# Mutating a helical minibinder against ribosome-binding factor A

An exposed isoleucine on a beta strand marked this site, with a leucine, a threonine and a valine nearby and charged residues at the rim. The target was ribosome-binding factor A from Chlorobium limicola, and the binder was a 94-residue helical design. All structures and binding outcomes here came from a prediction model, and none was measured.

Target sequence: MSIRTEKVASLLQQELGAILEKELPRSSALSTVVDVKVTADLGIARIYVSVIGTEEQRTAIMAWLHDETKYLRKLLSAKIRHHFRRIPEIEFFEDRIYERASRIEQLLREVRKAPEQHD

Starting binder: SRERDRRKLRELAAEYLRGFEEERDEVRESGGGSDEERERLRQIAREAVDELERYASYSPQIRRFLRQLRRHVDEHFDIEIVVNAYEHILRHAQ

Predicted complex (target, then binder):
């Protein structure tokens, strides 16, 4: 991903994070934008959302995001149109934790084996 | 100091994760705790969020996540969600 697309992806992640914090229906589940990937022509931004909750909560939150995509894009456009002539279309995807279970175990082992570093 | 804050955040998150995993396992074994124990764990979780927040300025994403976690602790407090939340922090505090 180029420096330009990385800067765009970072901006989108920041602004969508703020938008979702305000707009997402209140829930006991935790939801966050964990990654944004933008196509090279800046036409599509793929938004990856992690949901910590029950499977029912995960399904409901992802359905809400899909149903509200046009509205959320409108809010995003209002926040960033000064940076772009045309903003990307957005698509929401769930970041599935079960596909990363072995990665989490690896990270925990790394932390537990690396003693604390002192300044 | 961004790197120092990231290391401190990861260290604290790992330490709290170990503690919350033990509490989760105890809750699973006992079929749930008393209201007093739940409130004790809630206070510990609240303090943990406060401490992590001191080192989260380098990442707006982690700060937003910690706000959600604080709200969950205050309004719901589910030890299974709290454990999963700390795993999330470690994964994304790199």
């Amino acid at each position: 991903m180029s420096i330009r697309t990385e800067k765009v992806a970072s901006l989108l992640q920041q602004e969508l994070g703020a938008i979702l914090e305000k707009e997402l229906p209140r829930s006991s589940a935790l939801s966050t934008v964990v990654d944004v990937k933008v196509t090279a022509d800046l036409g599509i931004a793929r938004i990856y959302v992690s949901v910590i909750g029950t499977e029912e909560q995960r399904t409901a939150i992802m359905a809400w995001l899909h149903d509200e995509t046009k509205y959320l894009r409108k809010l995003l456009s209002a926040k960033i149109r000064h940076h772009f002539r045309r903003i990307p279309e957005i698509e929401f995807f769930e970041d599935r934790i079960y596909e990363r279970a072995s990665r989490i175990e690896q990270l925990l082992r790394e932390v537990r084996k690396a003693p604390e570093q002192h300044d | 100091s961004r790197e120092r804050d990231r290391r401190k955040l990861r260290e604290l998150a790992a330490e709290y994760l170990r503690g919350f995993e033990e509490e989760r396992d105890e809750v699973r074994e006992s079929g749930g705790g008393s209201d007093e124990e739940r409130e004790r764990l809630r206070q510990i979780a609240r303090e943990a969020v406060d401490e992590l927040e001191r080192y989260a300025s380098y990442s707006p994403q982690i700060r937003r996540f910690l706000r959600q976690l604080r709200r969950h602790v205050d309004e719901h407090f589910d030890i299974e969600i709290v454990v999963n939340a700390y795993e999330h922090i470690l994964r994304h505090a790199q």

Below, target residues are labelled as such; all others belong to the binder. The starting design, which served as the first lead, met the target through helices 3 and 4.

## Step 1: Q61M and F65H

In helix 3, Q61 grazed target Q13 and Q14, while F65 rested on target L30, T32 and I52. By the model's reckoning, the variant bound more weakly than the starting design and was dropped. M61 reached target T32 and V34, but H65 only brushed its neighbours. A smaller, polar ring may have covered this hydrophobic patch poorly.

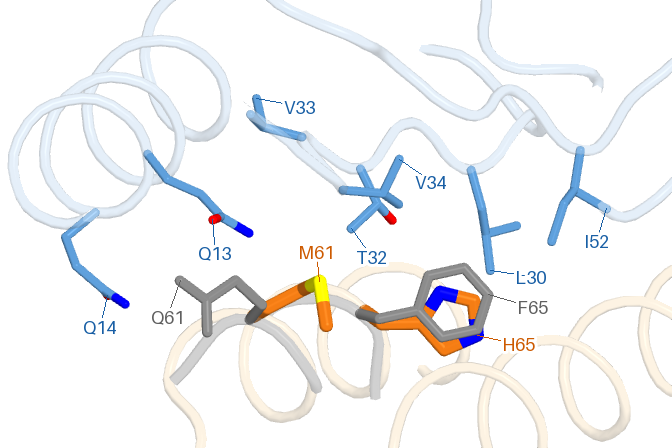
Q61M and F65H near target L30, T32, V34 and I52, with old side chains gray, new ones orange and target residues blue. Here and below, any dashes link polar atoms that lie close in one sampled model; the text counts only contacts that most of the models share.

## Step 2: A85Y

A85, in helix 4, lightly touched target L30 and I52. The predicted outcome was a large loss of affinity. No reliable pose emerged, suggesting that tyrosine could not fit where a methyl group had.

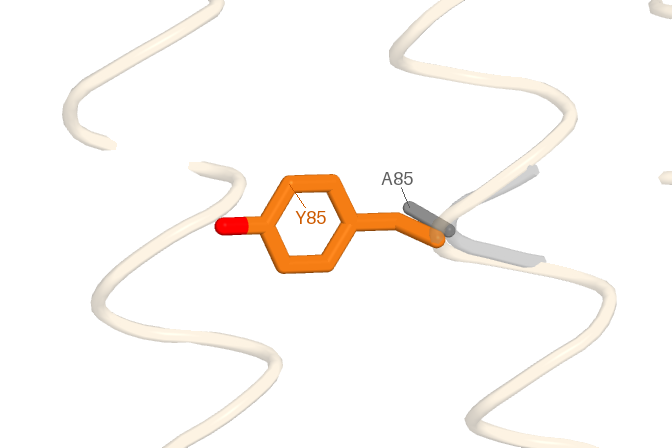
A85Y, with the old binder overlaid on the new pose and no target residue close enough to draw.

## Step 3: Q61R

Q61, at the edge of target Q13 and Q14, became arginine. Scoring suggested unchanged predicted binding, so glutamine stayed. R61 only skimmed target Q13, T32 and V33, none of which offered an opposite charge.

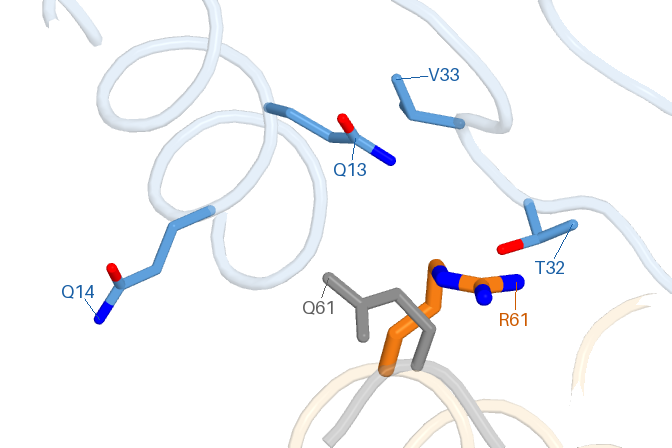
Q61R beside target Q13, Q14, T32 and V33.

## Step 4: E75Y and H92S

E75 in helix 3 formed a salt bridge with target R26, and H92 in helix 4 lay against target V34. The model rated this variant a weaker binder than the current lead. Y75 hardly reached target R26, and S92 had no stable partner. Either loss could have mattered.

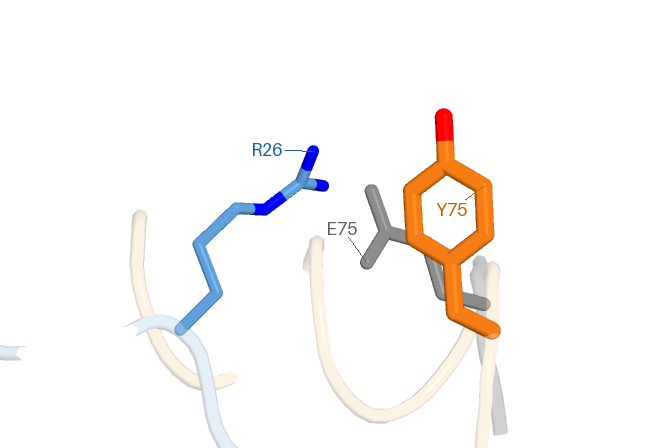
E75Y beside target R26.

## Step 5: R91I

R91, in helix 4, made only glancing contact with target I97. The prediction was a slight gain of affinity, and R91I was carried forward. I91 settled against target R100 and I104, while binder L90 picked up target L108. A branched hydrocarbon probably suited this target helix better than another positive charge.

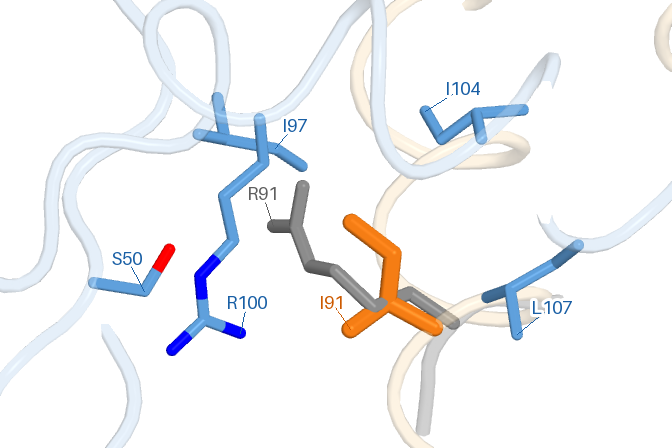
R91I near target I97, R100, I104 and L107.

## Step 6: A48S, Q61M and N84Q

A48 in helix 2 had no lasting target contact, Q61 brushed target Q13 and Q14, and N84 in helix 4 leaned on target I52. The computed result pointed to better binding, and all three mutations joined the current lead. S48 stayed out of contact, Q84 kept target I52, and M61 covered target T32 and V34. Methionine's flexible, nonpolar chain was a plausible contributor, but it was never tested alone.

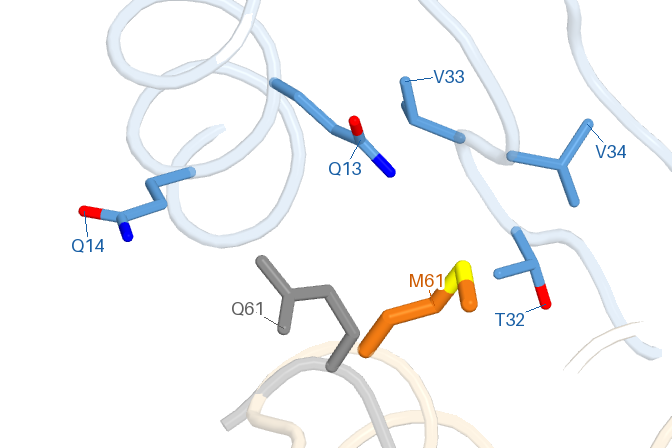
Q61M among target Q13, Q14, T32, V33 and V34.

## Step 7: L17Y, R18L and F65H

In helix 1, L17 and R18 both touched target L108, with R18 also near the like-charged target R112. F65 sat on target L30 and I52. As modelled, the variant bound about as well as the current lead and was not kept. Y17 added target I104, L18 retained target L108, and H65 again made only faint contact. Gains in helix 1 may have offset a cost at position 65.

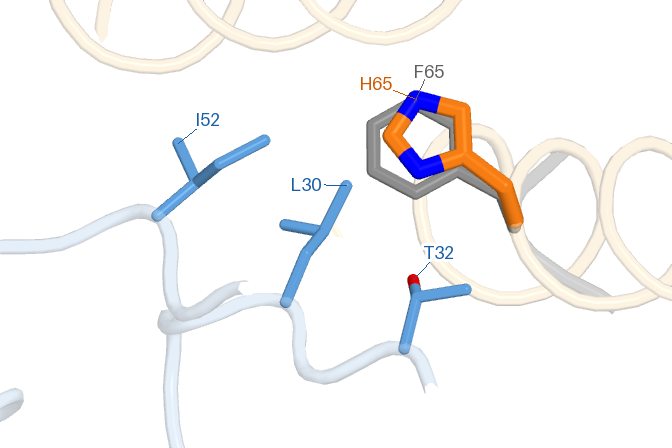
F65H beside target L30, T32 and I52.

## Step 8: Q84N and E87I

In helix 4, Q84 rested on target I52 and E87 on target I104. Essentially no change in affinity was predicted, and the current lead stood. The shorter N84 loosened its hold, while I87 moved to target A101 and E105. Salt bridges from helix 1 were both made and broken, so the changes may have cancelled.

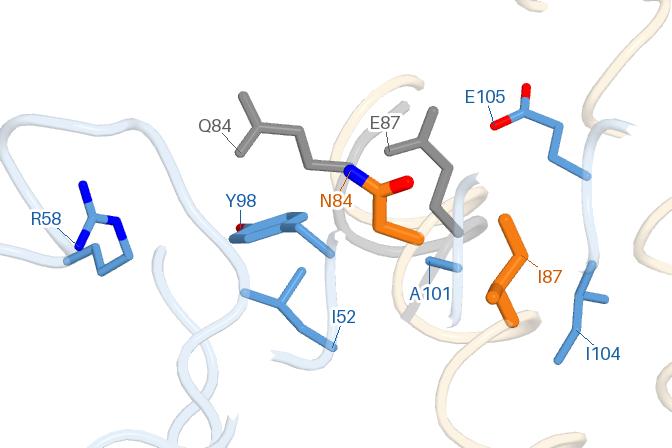
Q84N and E87I near target I52, Y98, A101, I104 and E105.

## Step 9: S1N, R4N and H92E

S1 and R4, at the binder's N-terminal end, had no regular partners, and H92 touched target V34. The calculation suggested unchanged binding, so nothing was adopted. Neither asparagine engaged the target, and E92 still reached target V34. That contact apparently did not require a ring.

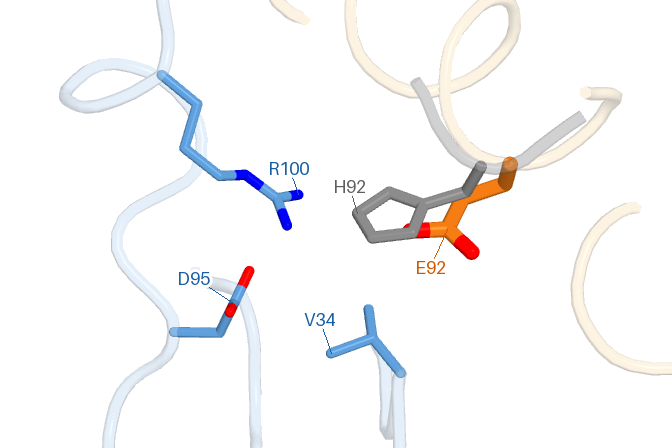
H92E near target V34, D95 and R100.

## Step 10: R18Y and F65Y

R18 lay on target L108 near target R112, and F65 covered target L30 and I52. By the model's estimate, this was a far weaker binder than the current lead. Y18 moved onto target R112. Y65 hydrogen-bonded to target S50 and contacted target T32, V34 and I52, but left target L30, while binder M61 lost target T32. Accommodating the hydroxyl may have disturbed the packing, although R18Y could share the blame.

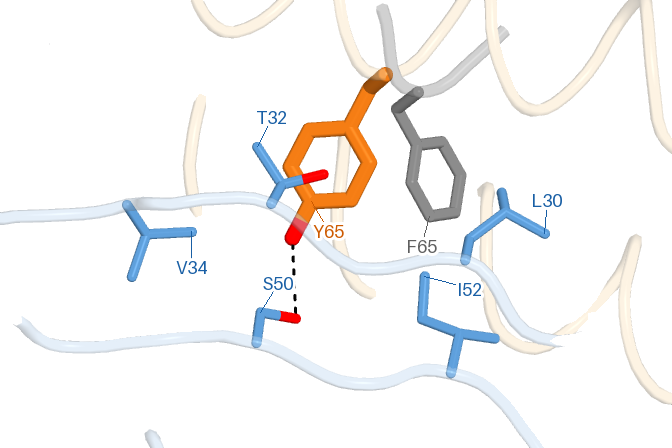
F65Y among target L30, T32, V34, S50 and I52.

## Step 11: R18D and Q68I

R18 neighboured target L108 and R112. Q68, in helix 3, touched target L30 and hydrogen-bonded to the backbone of target S31. Predicted affinity hardly moved, and neither mutation was kept. D18 formed a salt bridge with target R112, whereas I68 met target E21 and L30 without the hydrogen bond. One polar interaction may have paid for the other.

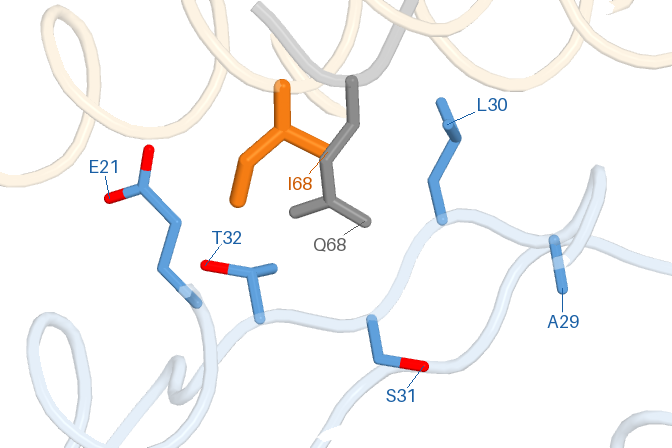
Q68I near target E21, L30 and S31.

## Step 12: R7K, H72Y and Q84V

R7 in helix 1 and H72 in helix 3 hydrogen-bonded to the target backbone at Q117 and S28, respectively, and Q84 touched target I52. Scoring indicated about the same expected binding, leaving the current lead in place. Both hydrogen bonds disappeared, and V84 met target I52 and I104. The pose also shifted, bringing a possibly compensating salt bridge from binder E87 to target R103.

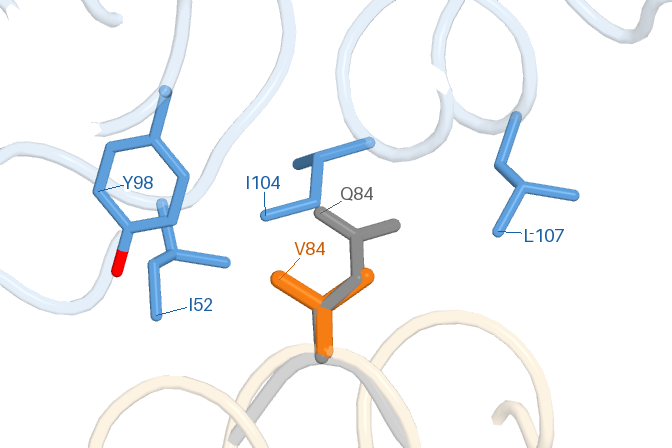
Q84V near target I52, Y98, I104 and L107, with the old binder overlaid on the new pose.

## Step 13: R18A and A85D

R18 contacted target L108, and A85 sat just within reach of target L30 and I52. The model judged the variant a far weaker binder and could not place it with confidence. Forcing a carboxylate against hydrophobic residues was the likelier cause, given that the other mutation at position 85 had also cost the pose.

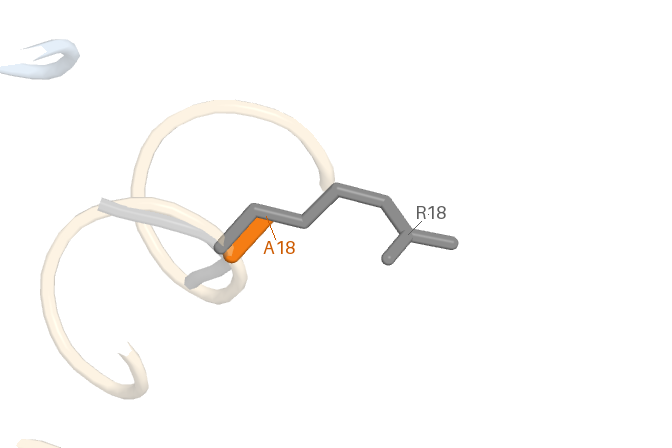
R18A, with the old binder overlaid on the new pose and no target residue near enough to show.

## Step 14: R18L and H76Y

R18 touched target L108 close to the positive target R112, and H76 in helix 3 rested on target S28. The predicted outcome was a gain of affinity, and both mutations entered the current lead. L18 kept target L108 without the charge repulsion, while Y76 spread across target loop residues S27 and S28. Either could have helped, as could new packing by binder H72, I81 and L90.

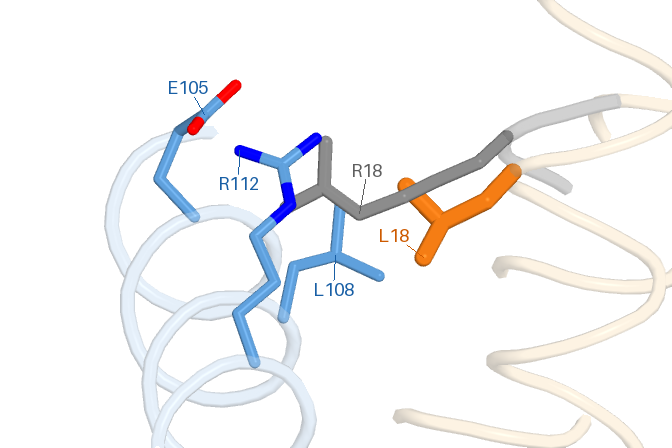
R18L beside target E105, L108 and R112.

## Step 15: L18A and E87A

L18 lay against target L108 and E87 against target I104. Modelling suggested unchanged binding, so both original side chains stayed. A18 only grazed target R112, and A87 still reached target I104. Neither long side chain seemed essential, which also pointed to A85D as the problem in step 13.

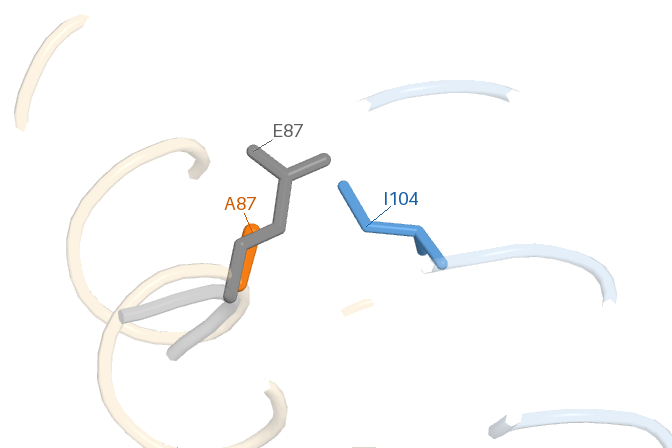
E87A beside target I104.

## Step 16: L18E and H88F

L18 touched target L108, and H88 in helix 4 sat on target T32 and I52. By the model's reckoning, the variant bound slightly more strongly, and it became the current lead. E18 formed a salt bridge with target R112, and F88 covered target T32, V34, S50 and I52. Charge pairing and broader nonpolar coverage were both plausible reasons.

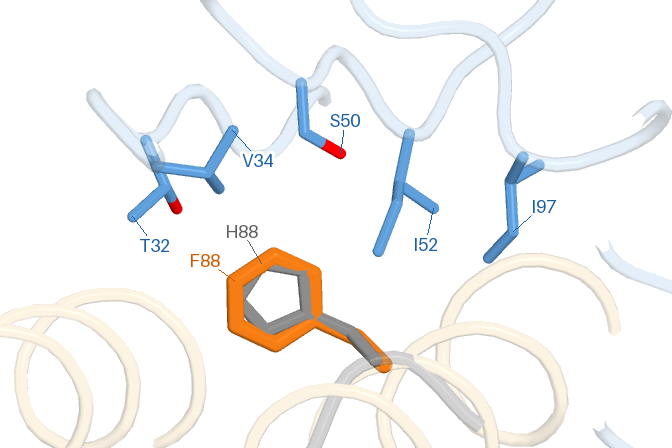
H88F among target T32, V34, S50, I52 and I97.

## Step 17: S30A and Y76H

Binder S30, in helix 1, had no persistent target contact, and Y76 spanned target S27 and S28. The prediction was no real change in affinity, so the current lead stayed. A30 remained out of contact and H76 kept only target S28, suggesting that tyrosine's extra reach mattered little here.

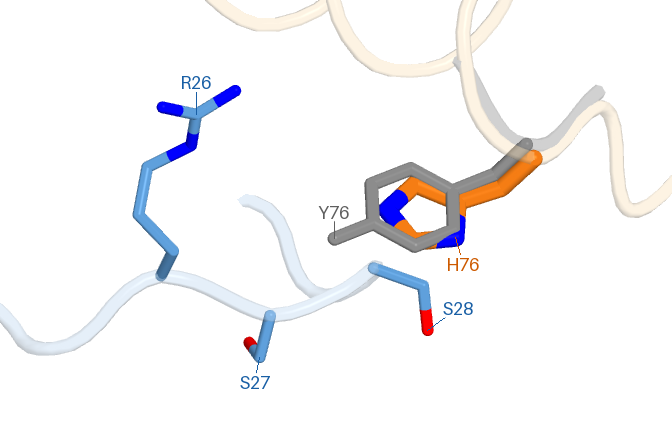
Y76H beside target R26, S27 and S28.

## Step 18: E21A, E37R and Y76H

Binder E21 in helix 1 and E37 in helix 2 lacked stable target partners, while Y76 lay on target S27 and S28. Scoring again suggested unchanged predicted binding, and the variant was set aside. A21 and R37 found no partners, and H76 held only target S28. Binder E75 lost its salt bridge to target R26, so that pairing appeared dispensable.

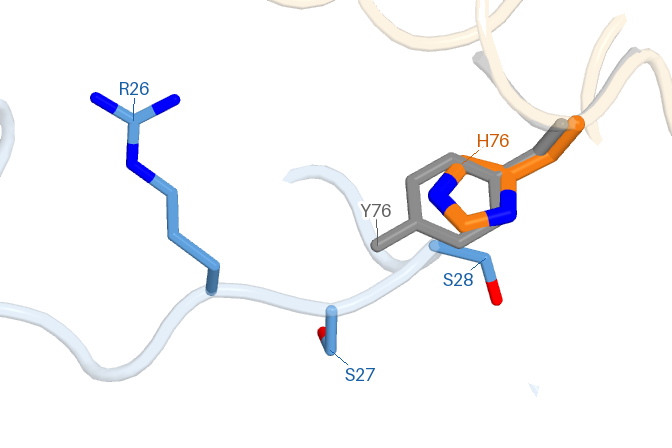
Y76H with target residues R26, S27 and S28.

## What the predictions favored

The best design came from step 16 and carried R18E, A48S, Q61M, H76Y, N84Q, H88F and R91I. It was predicted to bind far better than the starting design, with a confidently modelled interface.

Final binder: SRERDRRKLRELAAEYLEGFEEERDEVRESGGGSDEERERLRQIARESVDELERYASYSPMIRRFLRQLRRHVDEYFDIEIVVQAYEFILIHAQ

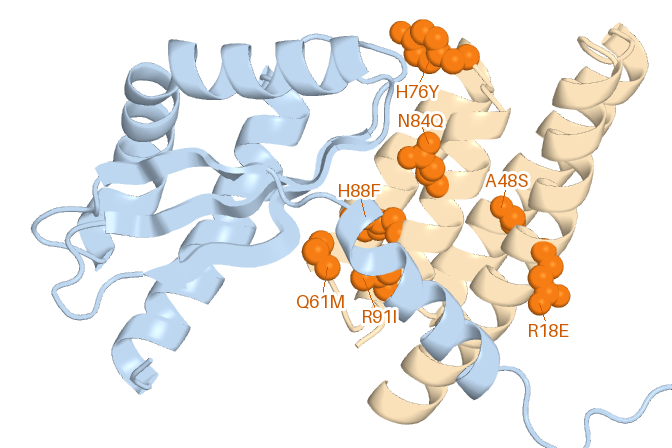
The final complex, with the target pale blue, the binder pale orange and side chains that differ from the start as orange spheres.

The predictions favored nonpolar coverage of target L30, T32, V34 and I52, supplied by binder M61, F65, I81 and F88. A second patch, on the target helix from I97 to V111, took binder A14, L17, L90 and I91. Only R91I showed a benefit in isolation; the other retained mutations arrived in groups.

At the rim, the favored design paired binder R64 and R67 with target E21 and binder E18 with target R112, while Q68 and H72 hydrogen-bonded to the target backbone. Binder positions 18, 76, 84 and 87 tolerated varied side chains, and histidine or glutamate at 92 could reach target V34.

The predictions argued against bulk or charge at binder position 85, where alanine fitted. They also favored keeping phenylalanine at 65, since variants with a polar ring there at best broke even, and the one whose ring gained a hydrogen bond fared far worse.